Designing a minibinder for ribonuclease VapC

The target is ribonuclease VapC from Alphaproteobacteria.

Target sequence: MIHVDTNVIIDVISADSAFYAKSSAALRTLMPGTAAIGPLVYAELATGTTKEDLDRALARLGLPLLSMSDRALYESGQAFAAYRKRGGTRERLLADFLIGAHALIDGTALLTRDPKRYQTAFPDLRVIEP

Starting binder sequence: SESEEQRRARMRAWLLGLVKDLQKFAESGDLSWDEIQKLFANALEQVGLDLEEEVDAILEEGEKKNDPKEAFEKIHEIFAKL

Computed backbone of the complex, before any changes:
């Protein structure tokens, strides 16, 4: 499963996004049943809408919600700890590392407009840009 | 549960739908020719089809002529025969 980052979904849901065409086309090039979101992406999307509207939008986009494995959860914590040991600031939250670890451990790739967010912490993660 | 024929038909329908959607963005200018070429390459890789060079040649000619309608019609014909 290819995991989809929050920013790509916001682009497609937002009527006025400057990235609508690019993000819509990128999602369209994923075969039906091969893309999904994780719990942190769902939670971030939930800040801007009702549960009913969010679930309807995700169903229309063909993006099921997948659970995180114990391994992915553990590796997200390890990636965050390594970031802090390298002098990383508290501006990066553990949530950012959850998305990357979920895609790396339980998925095959991450579709995102922000590949640099994931490259240092997850050098083996395949990142796809819109 | 899905036969090979059913899987091939679903793949063909997906590719034909992609052609229609990307043609819209090419005609509006919302996506560049290079972006469209990358999107088709990604789709062909997912289905394991060795058509990238043929599709790239059609898109390159379409760009030179500034004729997305003709280019996408040719790609549609290729995918319709799958």
């Amino acid at each position: 499963m290819i995991h989809v980052d929050t920013n790509v979904i916001i682009d497609v849901i937002s009527a006025d996004s400057a990235f609508y065409a690019k993000s819509s086309a990128a999602l369209r090039t994923l075969m039906p049943g091969t893309a999904a979101i994780g719990p942190l992406v769902y939670a971030e999307l939930a800040t801007g809408t009702t549960k009913e509207d969010l679930d309807r939008a995700l169903a229309r986009l063909g993006l099921p919600l997948l659970s995180m494995s114990d391994r992915a959860l553990y590796e997200s914590g390890q990636a965050f700890a390594a970031y802090r040991k390298r002098g990383g600031t508290r501006e990066r939250l553990l949530a950012d590392f959850l998305i990357g670890a979920h895609a790396l451990i339980d998925g095959t790739a991450l579709l995102t407009r922000d590949p640099k967010r994931y490259q240092t912490a997850f050098p083996d993660l395949r990142v796809i840009e819109p | 549960s899905e036969s090979e024929e059913q899987r091939r038909a679903r793949m063909r329908a997906w590719l034909l739908g992609l052609v229609k959607d990307l043609q819209k963005f090419a005609e509006s200018g919302d996506l560049s020719w290079d972006e469209i070429q990358k999107l088709f390459a990604n789709a062909l890789e997912q289905v394991g089809l060795d058509l990238e060079e043929e599709v790239d040649a059609i898109l390159e000619e379409g760009e030179k002529k500034n004729d997305p309608k003709e280019a996408f019609e040719k790609i549609h014909e290729i995918f319709a025969k799958l």

All structures here are computed, and the effect of each mutation is inferred from the predicted interface rather than measured.

We begin with L18Y + F25K, on the binder's first helix. Leu18 rests against the target's Arg28 and Thr29, and Phe25 against its Tyr20, Ala21 and Ala25. The pair is predicted to impair binding, and the starting design remains our baseline. The variant has no reliable placement on the target. Tyrosine may be too bulky, or lysine may suit a largely nonpolar patch poorly.

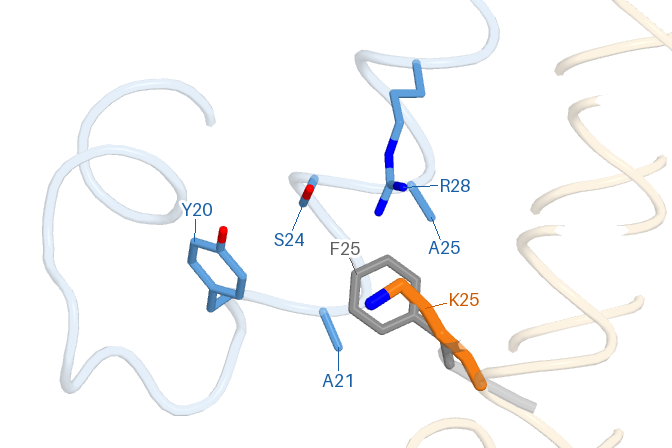
F25K near target Tyr20, Ala21, Ala25 and Arg28, with the old side chain gray, the new one orange and the target's residues blue. Dashes in these pictures mark polar contacts in a single prediction; some don't hold up in repeat predictions, and the text doesn't count them.

Trial 2, E45D + Q46N, shortens two side chains on the second helix. Glu45 only grazes the target's Arg126, while Gln46 hydrogen-bonds to the target backbone at Thr29 and Met31. Computed binding goes up sharply, and both mutations enter the baseline. Asp45 forms a salt bridge with Arg126, Asn46 keeps the bond to Thr29, and the binder's Lys38 now reaches the backbone of Glu129. Shorter side chains may let this helix settle better, though we cannot divide the credit.

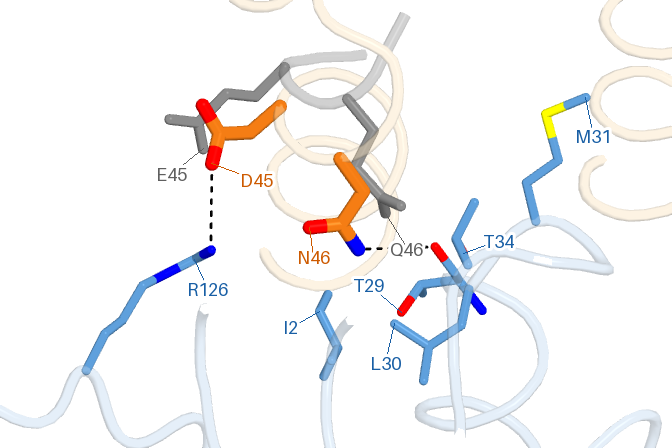
E45D + Q46N with target Thr29, Met31 and Arg126.

Next comes M11K + L18S. In the baseline, Met11 lies against the target's Met31 and Leu18 against its Arg28. This variant ranks far lower. Lys11 still meets Met31, but Ser18 hardly reaches Arg28, and the binder's Trp14 loses its hydrogen bond to that residue's backbone. Serine probably leaves uncovered the nonpolar stem of the arginine.

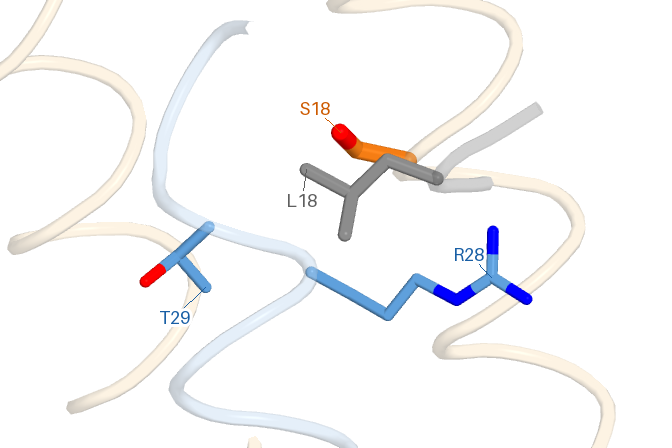
L18S beside target Arg28 and Thr29.

Trial 4 is R10Q + G17A. Arg10 leans on the target's Met31, and Gly17 has no consistent contact. Computed binding is essentially unchanged, so we keep the baseline. Gln10 only brushes Met31, and Ala17 finds no steady partner. At this stage, the packing of Arg10 seems dispensable.

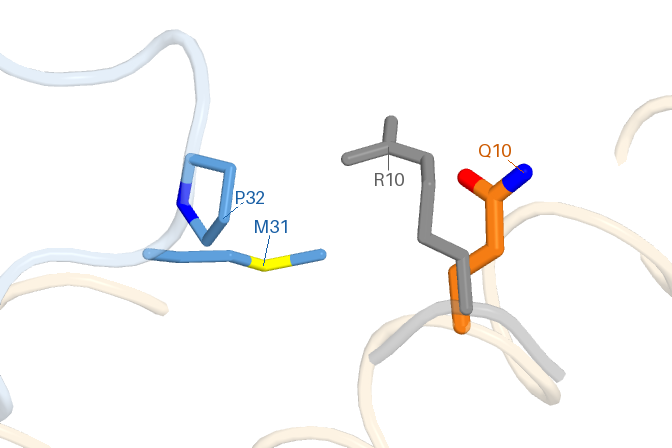
R10Q near target Met31 and Pro32.

Now consider L22H + K38M. Leu22 lightly touches the target's Ala25, and Lys38 hydrogen-bonds to the backbone of its Glu129. The result is expected to be a much weaker binder, with no dependable docked structure. Methionine cannot make the lysine's bond, and histidine puts a polar ring where an aliphatic side chain sat. Either could be responsible.

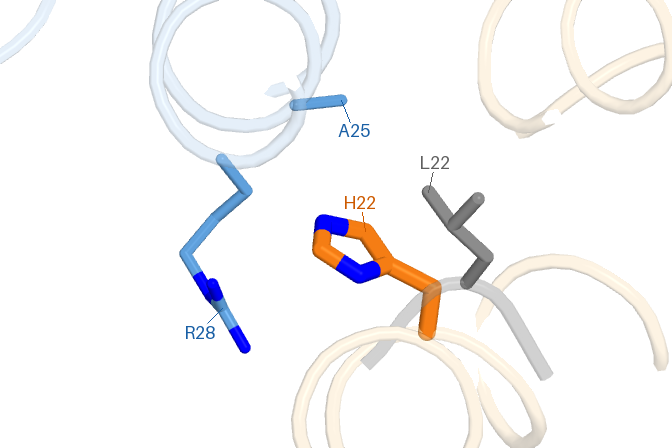
L22H near target Ala25 and Arg28, with the variant laid onto the earlier design's pose.

In L18F + A43S, we replace the leucine against the target's Arg28 and the alanine against its Thr29. This is computed to be strongly unfavorable, and the binding arrangement becomes uncertain. Phenylalanine is hydrophobic too, so position 18 may need a particular shape, although the new hydroxyl at 43 could also be the trouble.

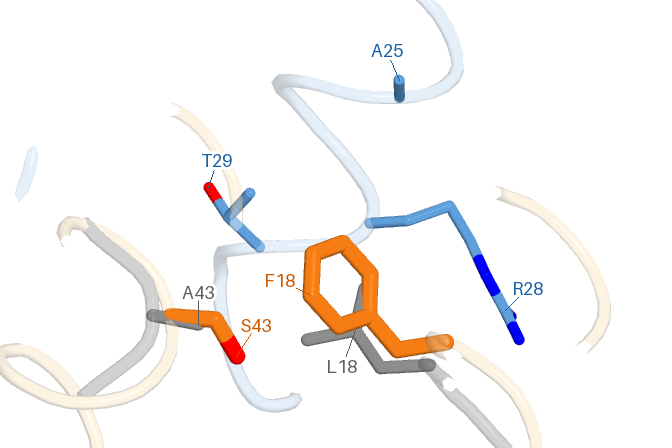
L18F + A43S with target Ala25, Arg28 and Thr29.

Trial 7, L18Q + D21Q, changes two partners of the target's Arg28: Leu18 packs against it, and Asp21 forms a salt bridge with it. Computed binding drops steeply. No convincing complex emerges, plausibly because glutamines supply neither the hydrophobic surface nor the negative charge that the arginine had beside it.

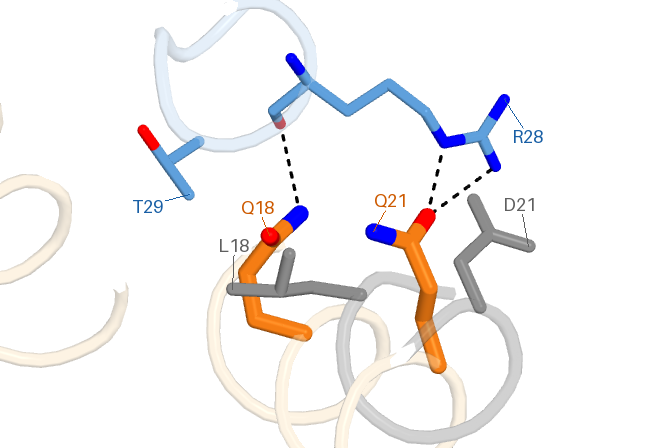
L18Q + D21Q beside target Arg28 and Thr29.

We turn to W14F + E35W. Trp14 lies along the target from Thr29 to Pro32 and hydrogen-bonds to the backbone of Arg28, while Glu35 forms a salt bridge with the target's Lys22. The variant ranks lower. Phe14 preserves the packing but has no ring NH to donate. Trp35 touches Lys22 and Pro130 but carries no charge. The new packing apparently does not make up for the lost polar interactions.

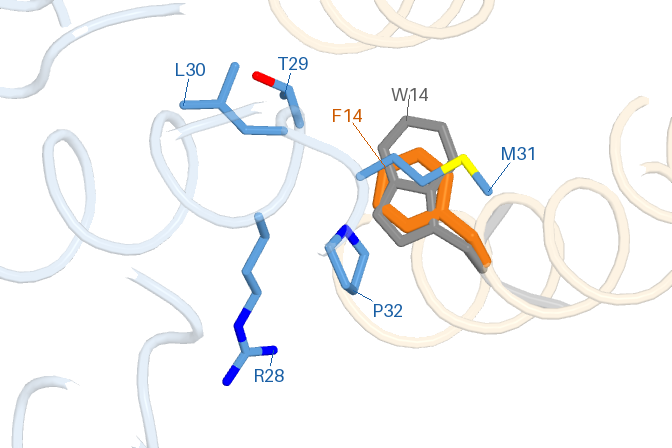
W14F with the target stretch from Arg28 to Pro32.

Trial 9 brings L39N + N42Q to the second helix. Leu39 sits on the target's Ala25, Ala26 and Thr29, and Asn42 just skims its Thr29 and Ile128. The pair is predicted to improve binding greatly, and we carry both forward. Asn39 still packs against Ala25 and Thr29 and adds a hydrogen bond to the backbone of Ala26. The longer Gln42 settles onto Thr29 and Ile128. On the first helix, Leu22 and Phe25 also gain contact. A polar group can probably pay its way here because it finds a backbone partner.

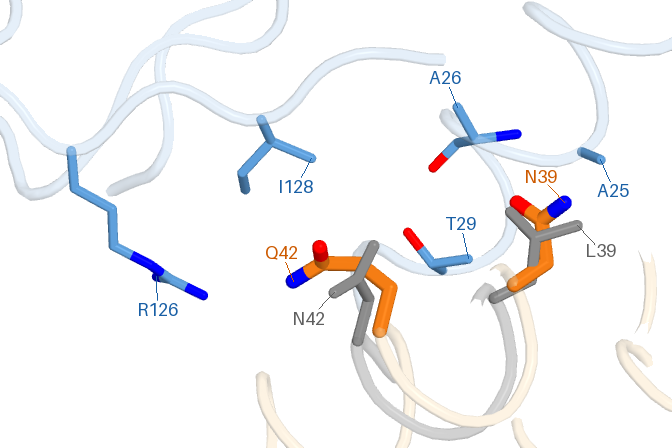
L39N + N42Q with target Ala25, Ala26, Thr29 and Ile128.

On this new baseline we try R10E + K38L. Arg10 now both packs on the target's Met31 and bonds to the backbone of Pro32, while Lys38 bonds to the backbone of Glu129 and Pro130. Computed binding goes down a long way. Glu10 scarcely meets Met31, and Leu38 has no lasting contact. Neither side chain can donate a hydrogen bond, which likely explains the loss.

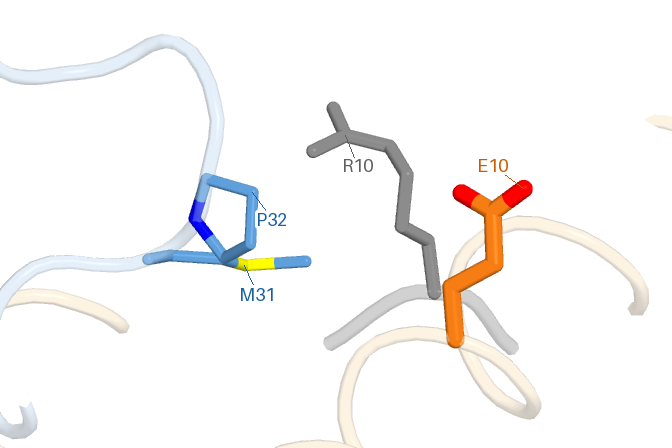
R10E near target Met31 and Pro32.

R10N + K38I replaces the same two backbone-binding residues, this time with a neutral amide and a branched hydrocarbon. It is expected to be a weaker binder. Asn10 makes only glancing contact with Met31, and Ile38 holds nothing steadily. The drop is smaller than with the previous pair, perhaps because no negative charge is introduced, but both positions differ.

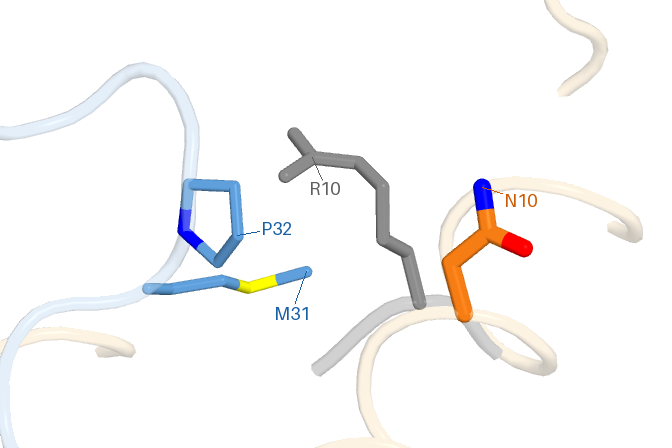
R10N near target Met31 and Pro32.

Trial 12 pairs R10I + F25Y. Arg10 contacts the target's Met31 and Pro32, and Phe25 now covers its Tyr20, Ala21 and Ser24. The change is computed to be unfavorable. Ile10 keeps the packing on Met31 without the hydrogen bond. Tyr25 stays on Ala21 and gains a bond to Ser24, but leaves Tyr20. An added hydrogen bond need not help when other contacts go with it.

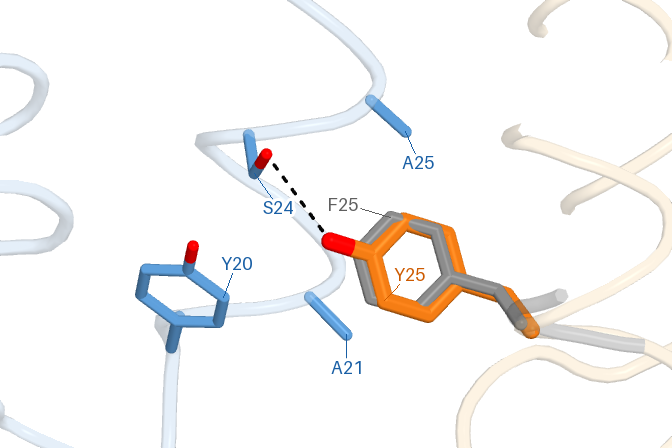
F25Y with target Tyr20, Ala21, Ser24 and Ala25.

With L22M + A43I, both positions stay hydrophobic. Leu22 rests on the target's Ala25, and Ala43 on its Thr29. This variant ranks much lower and cannot be placed with confidence. One possibility is that isoleucine crowds a space suited to alanine, though the longer, more flexible methionine may contribute.

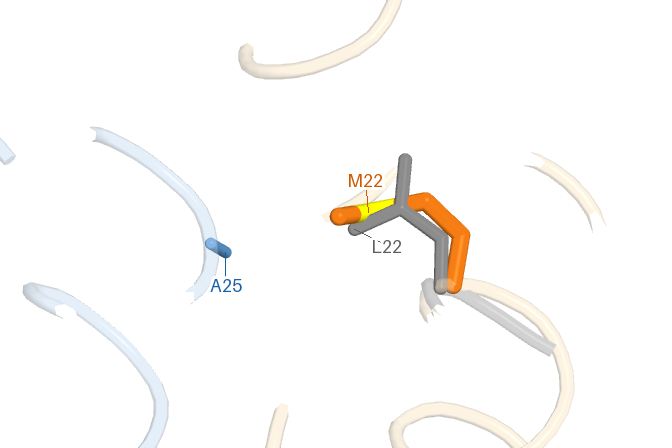
L22M beside target Ala25.

Trial 14 is M11F + F25T. Met11 touches the target's Met31, and Phe25 spans its Tyr20, Ala21 and Ser24. These mutations are predicted to impair binding. Phe11 keeps the contact with Met31, although the binder's Arg10 loses its own. Thr25 has no stable contact, so it seems too small to stand in for the ring.

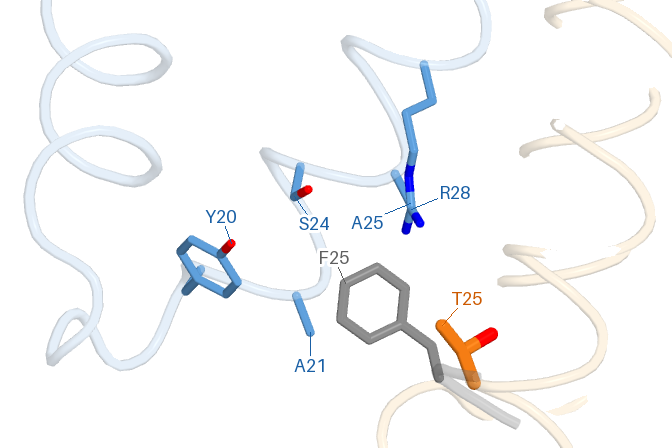
F25T near target Tyr20, Ala21 and Ser24.

Next is D21E + N46D. Asp21 pairs with the target's Arg28, while Asn46 hydrogen-bonds to its Arg126 and to the backbone of Thr29. Computed binding falls heavily, and no trustworthy arrangement is found. Aspartate has the size of asparagine but cannot donate to a backbone carbonyl. The extra length of Glu21 might also disturb the salt bridge.

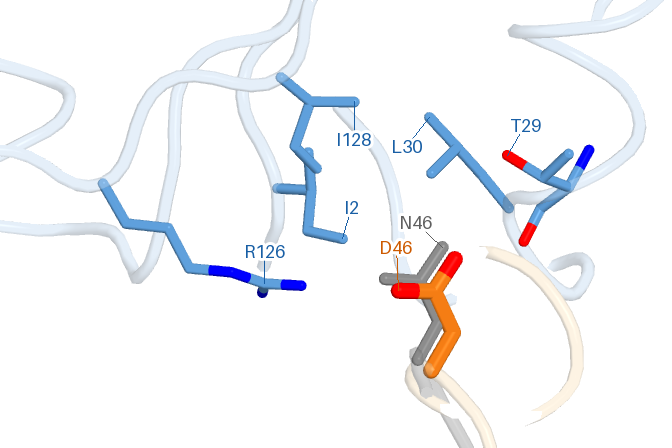
N46D near target Thr29, Leu30, Arg126 and Ile128, with the variant laid onto the earlier design's pose.

N39L + N46Q restores two starting residues. Asn39 currently bonds to the target backbone at Ala26, and Asn46 to Arg126 and the backbone at Thr29. The reversion is computed to be highly unfavorable. Leu39 packs without the hydrogen bond. Gln46 reaches Thr29, Leu30 and Met31 but not Arg126, and the binder's Arg10 and Met11 no longer pack on Met31. Since Gln42 and Asp45 are still present, at least one of the asparagines appears important in its own right.

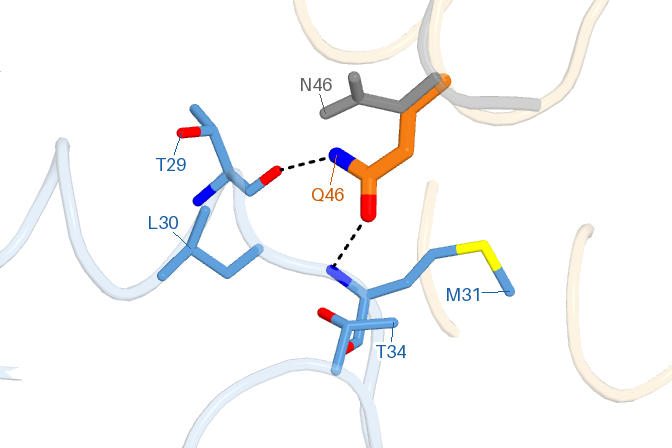
N46Q with target Thr29, Leu30, Met31 and Thr34, with the old binder laid onto the new pose.

Trial 17 is L18T + K38L. Leu18 lies against the target's Arg28, and Lys38 holds the backbone of its Glu129 and Pro130. We get a design expected to bind more weakly. Thr18 trades packing for a hydrogen bond to the Arg28 backbone, and Leu38 again finds no steady partner. That new bond seems insufficient to offset both losses.

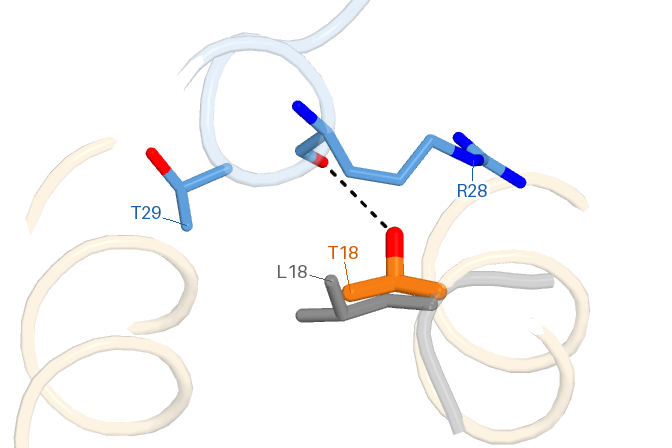
L18T beside target Arg28 and Thr29.

Now take W14F + N46E. Trp14 covers the target from Thr29 to Pro32 and bonds to the Arg28 backbone, while Asn46 links Thr29 and Arg126. The pair ranks far lower, with no well-defined complex. Both replacements remove a hydrogen-bond donor, and glutamate probably brings a negative charge close to backbone carbonyls.

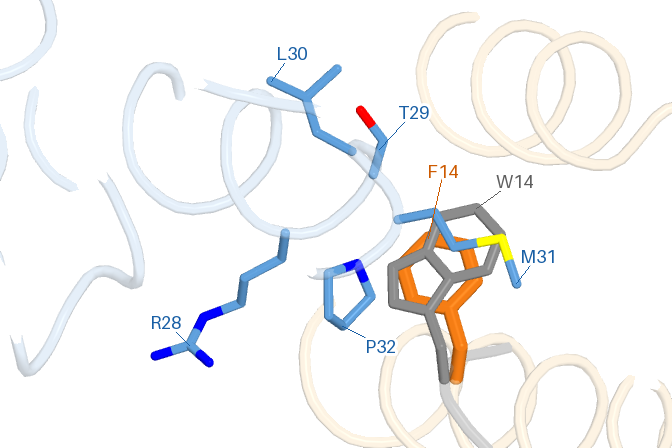
W14F with the target stretch from Arg28 to Pro32.

The best design overall is the one from trial 9, carrying L39N + N42Q + E45D + Q46N. It is predicted to bind far better than the start, with a confidently modelled interface.

Final binder sequence: SESEEQRRARMRAWLLGLVKDLQKFAESGDLSWDEIQKNFAQALDNVGLDLEEEVDAILEEGEKKNDPKEAFEKIHEIFAKL

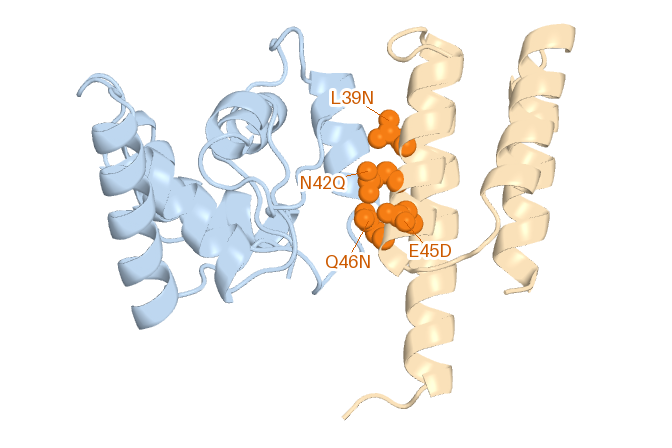
The whole final complex, with the target pale blue, the binder pale orange and side chains that differ from the start as orange spheres.

So what does this target want? The mutations came in pairs, so preferences at single positions remain inferences. On the binder's second helix, the predictions favor polar side chains of the right length: Asn39 and Asn46 for the target backbone at Ala26 and Thr29, Gln42 against Thr29 and Ile128, and Asp45 beside Arg126. They also favor keeping Glu35 opposite Lys22, Lys38 reaching the target's C-terminal backbone, and a small Ala43 against Thr29.

On the first helix, they favor Trp14 for both its broad ring and its donor, Leu18 and Asp21 around the target's Arg28, Leu22 on Ala25, and Phe25 over Tyr20, Ala21 and Ser24. Arg10 and Met11 flank Met31, with the arginine seeming more useful once it also bonds to Pro32.

The predictions argue against an acid at position 46, a nonpolar residue at 38, and large, small or polar substitutes for Leu18. Above all, they favor keeping the hydrogen bonds to the target's exposed backbone while preserving the close packing around them.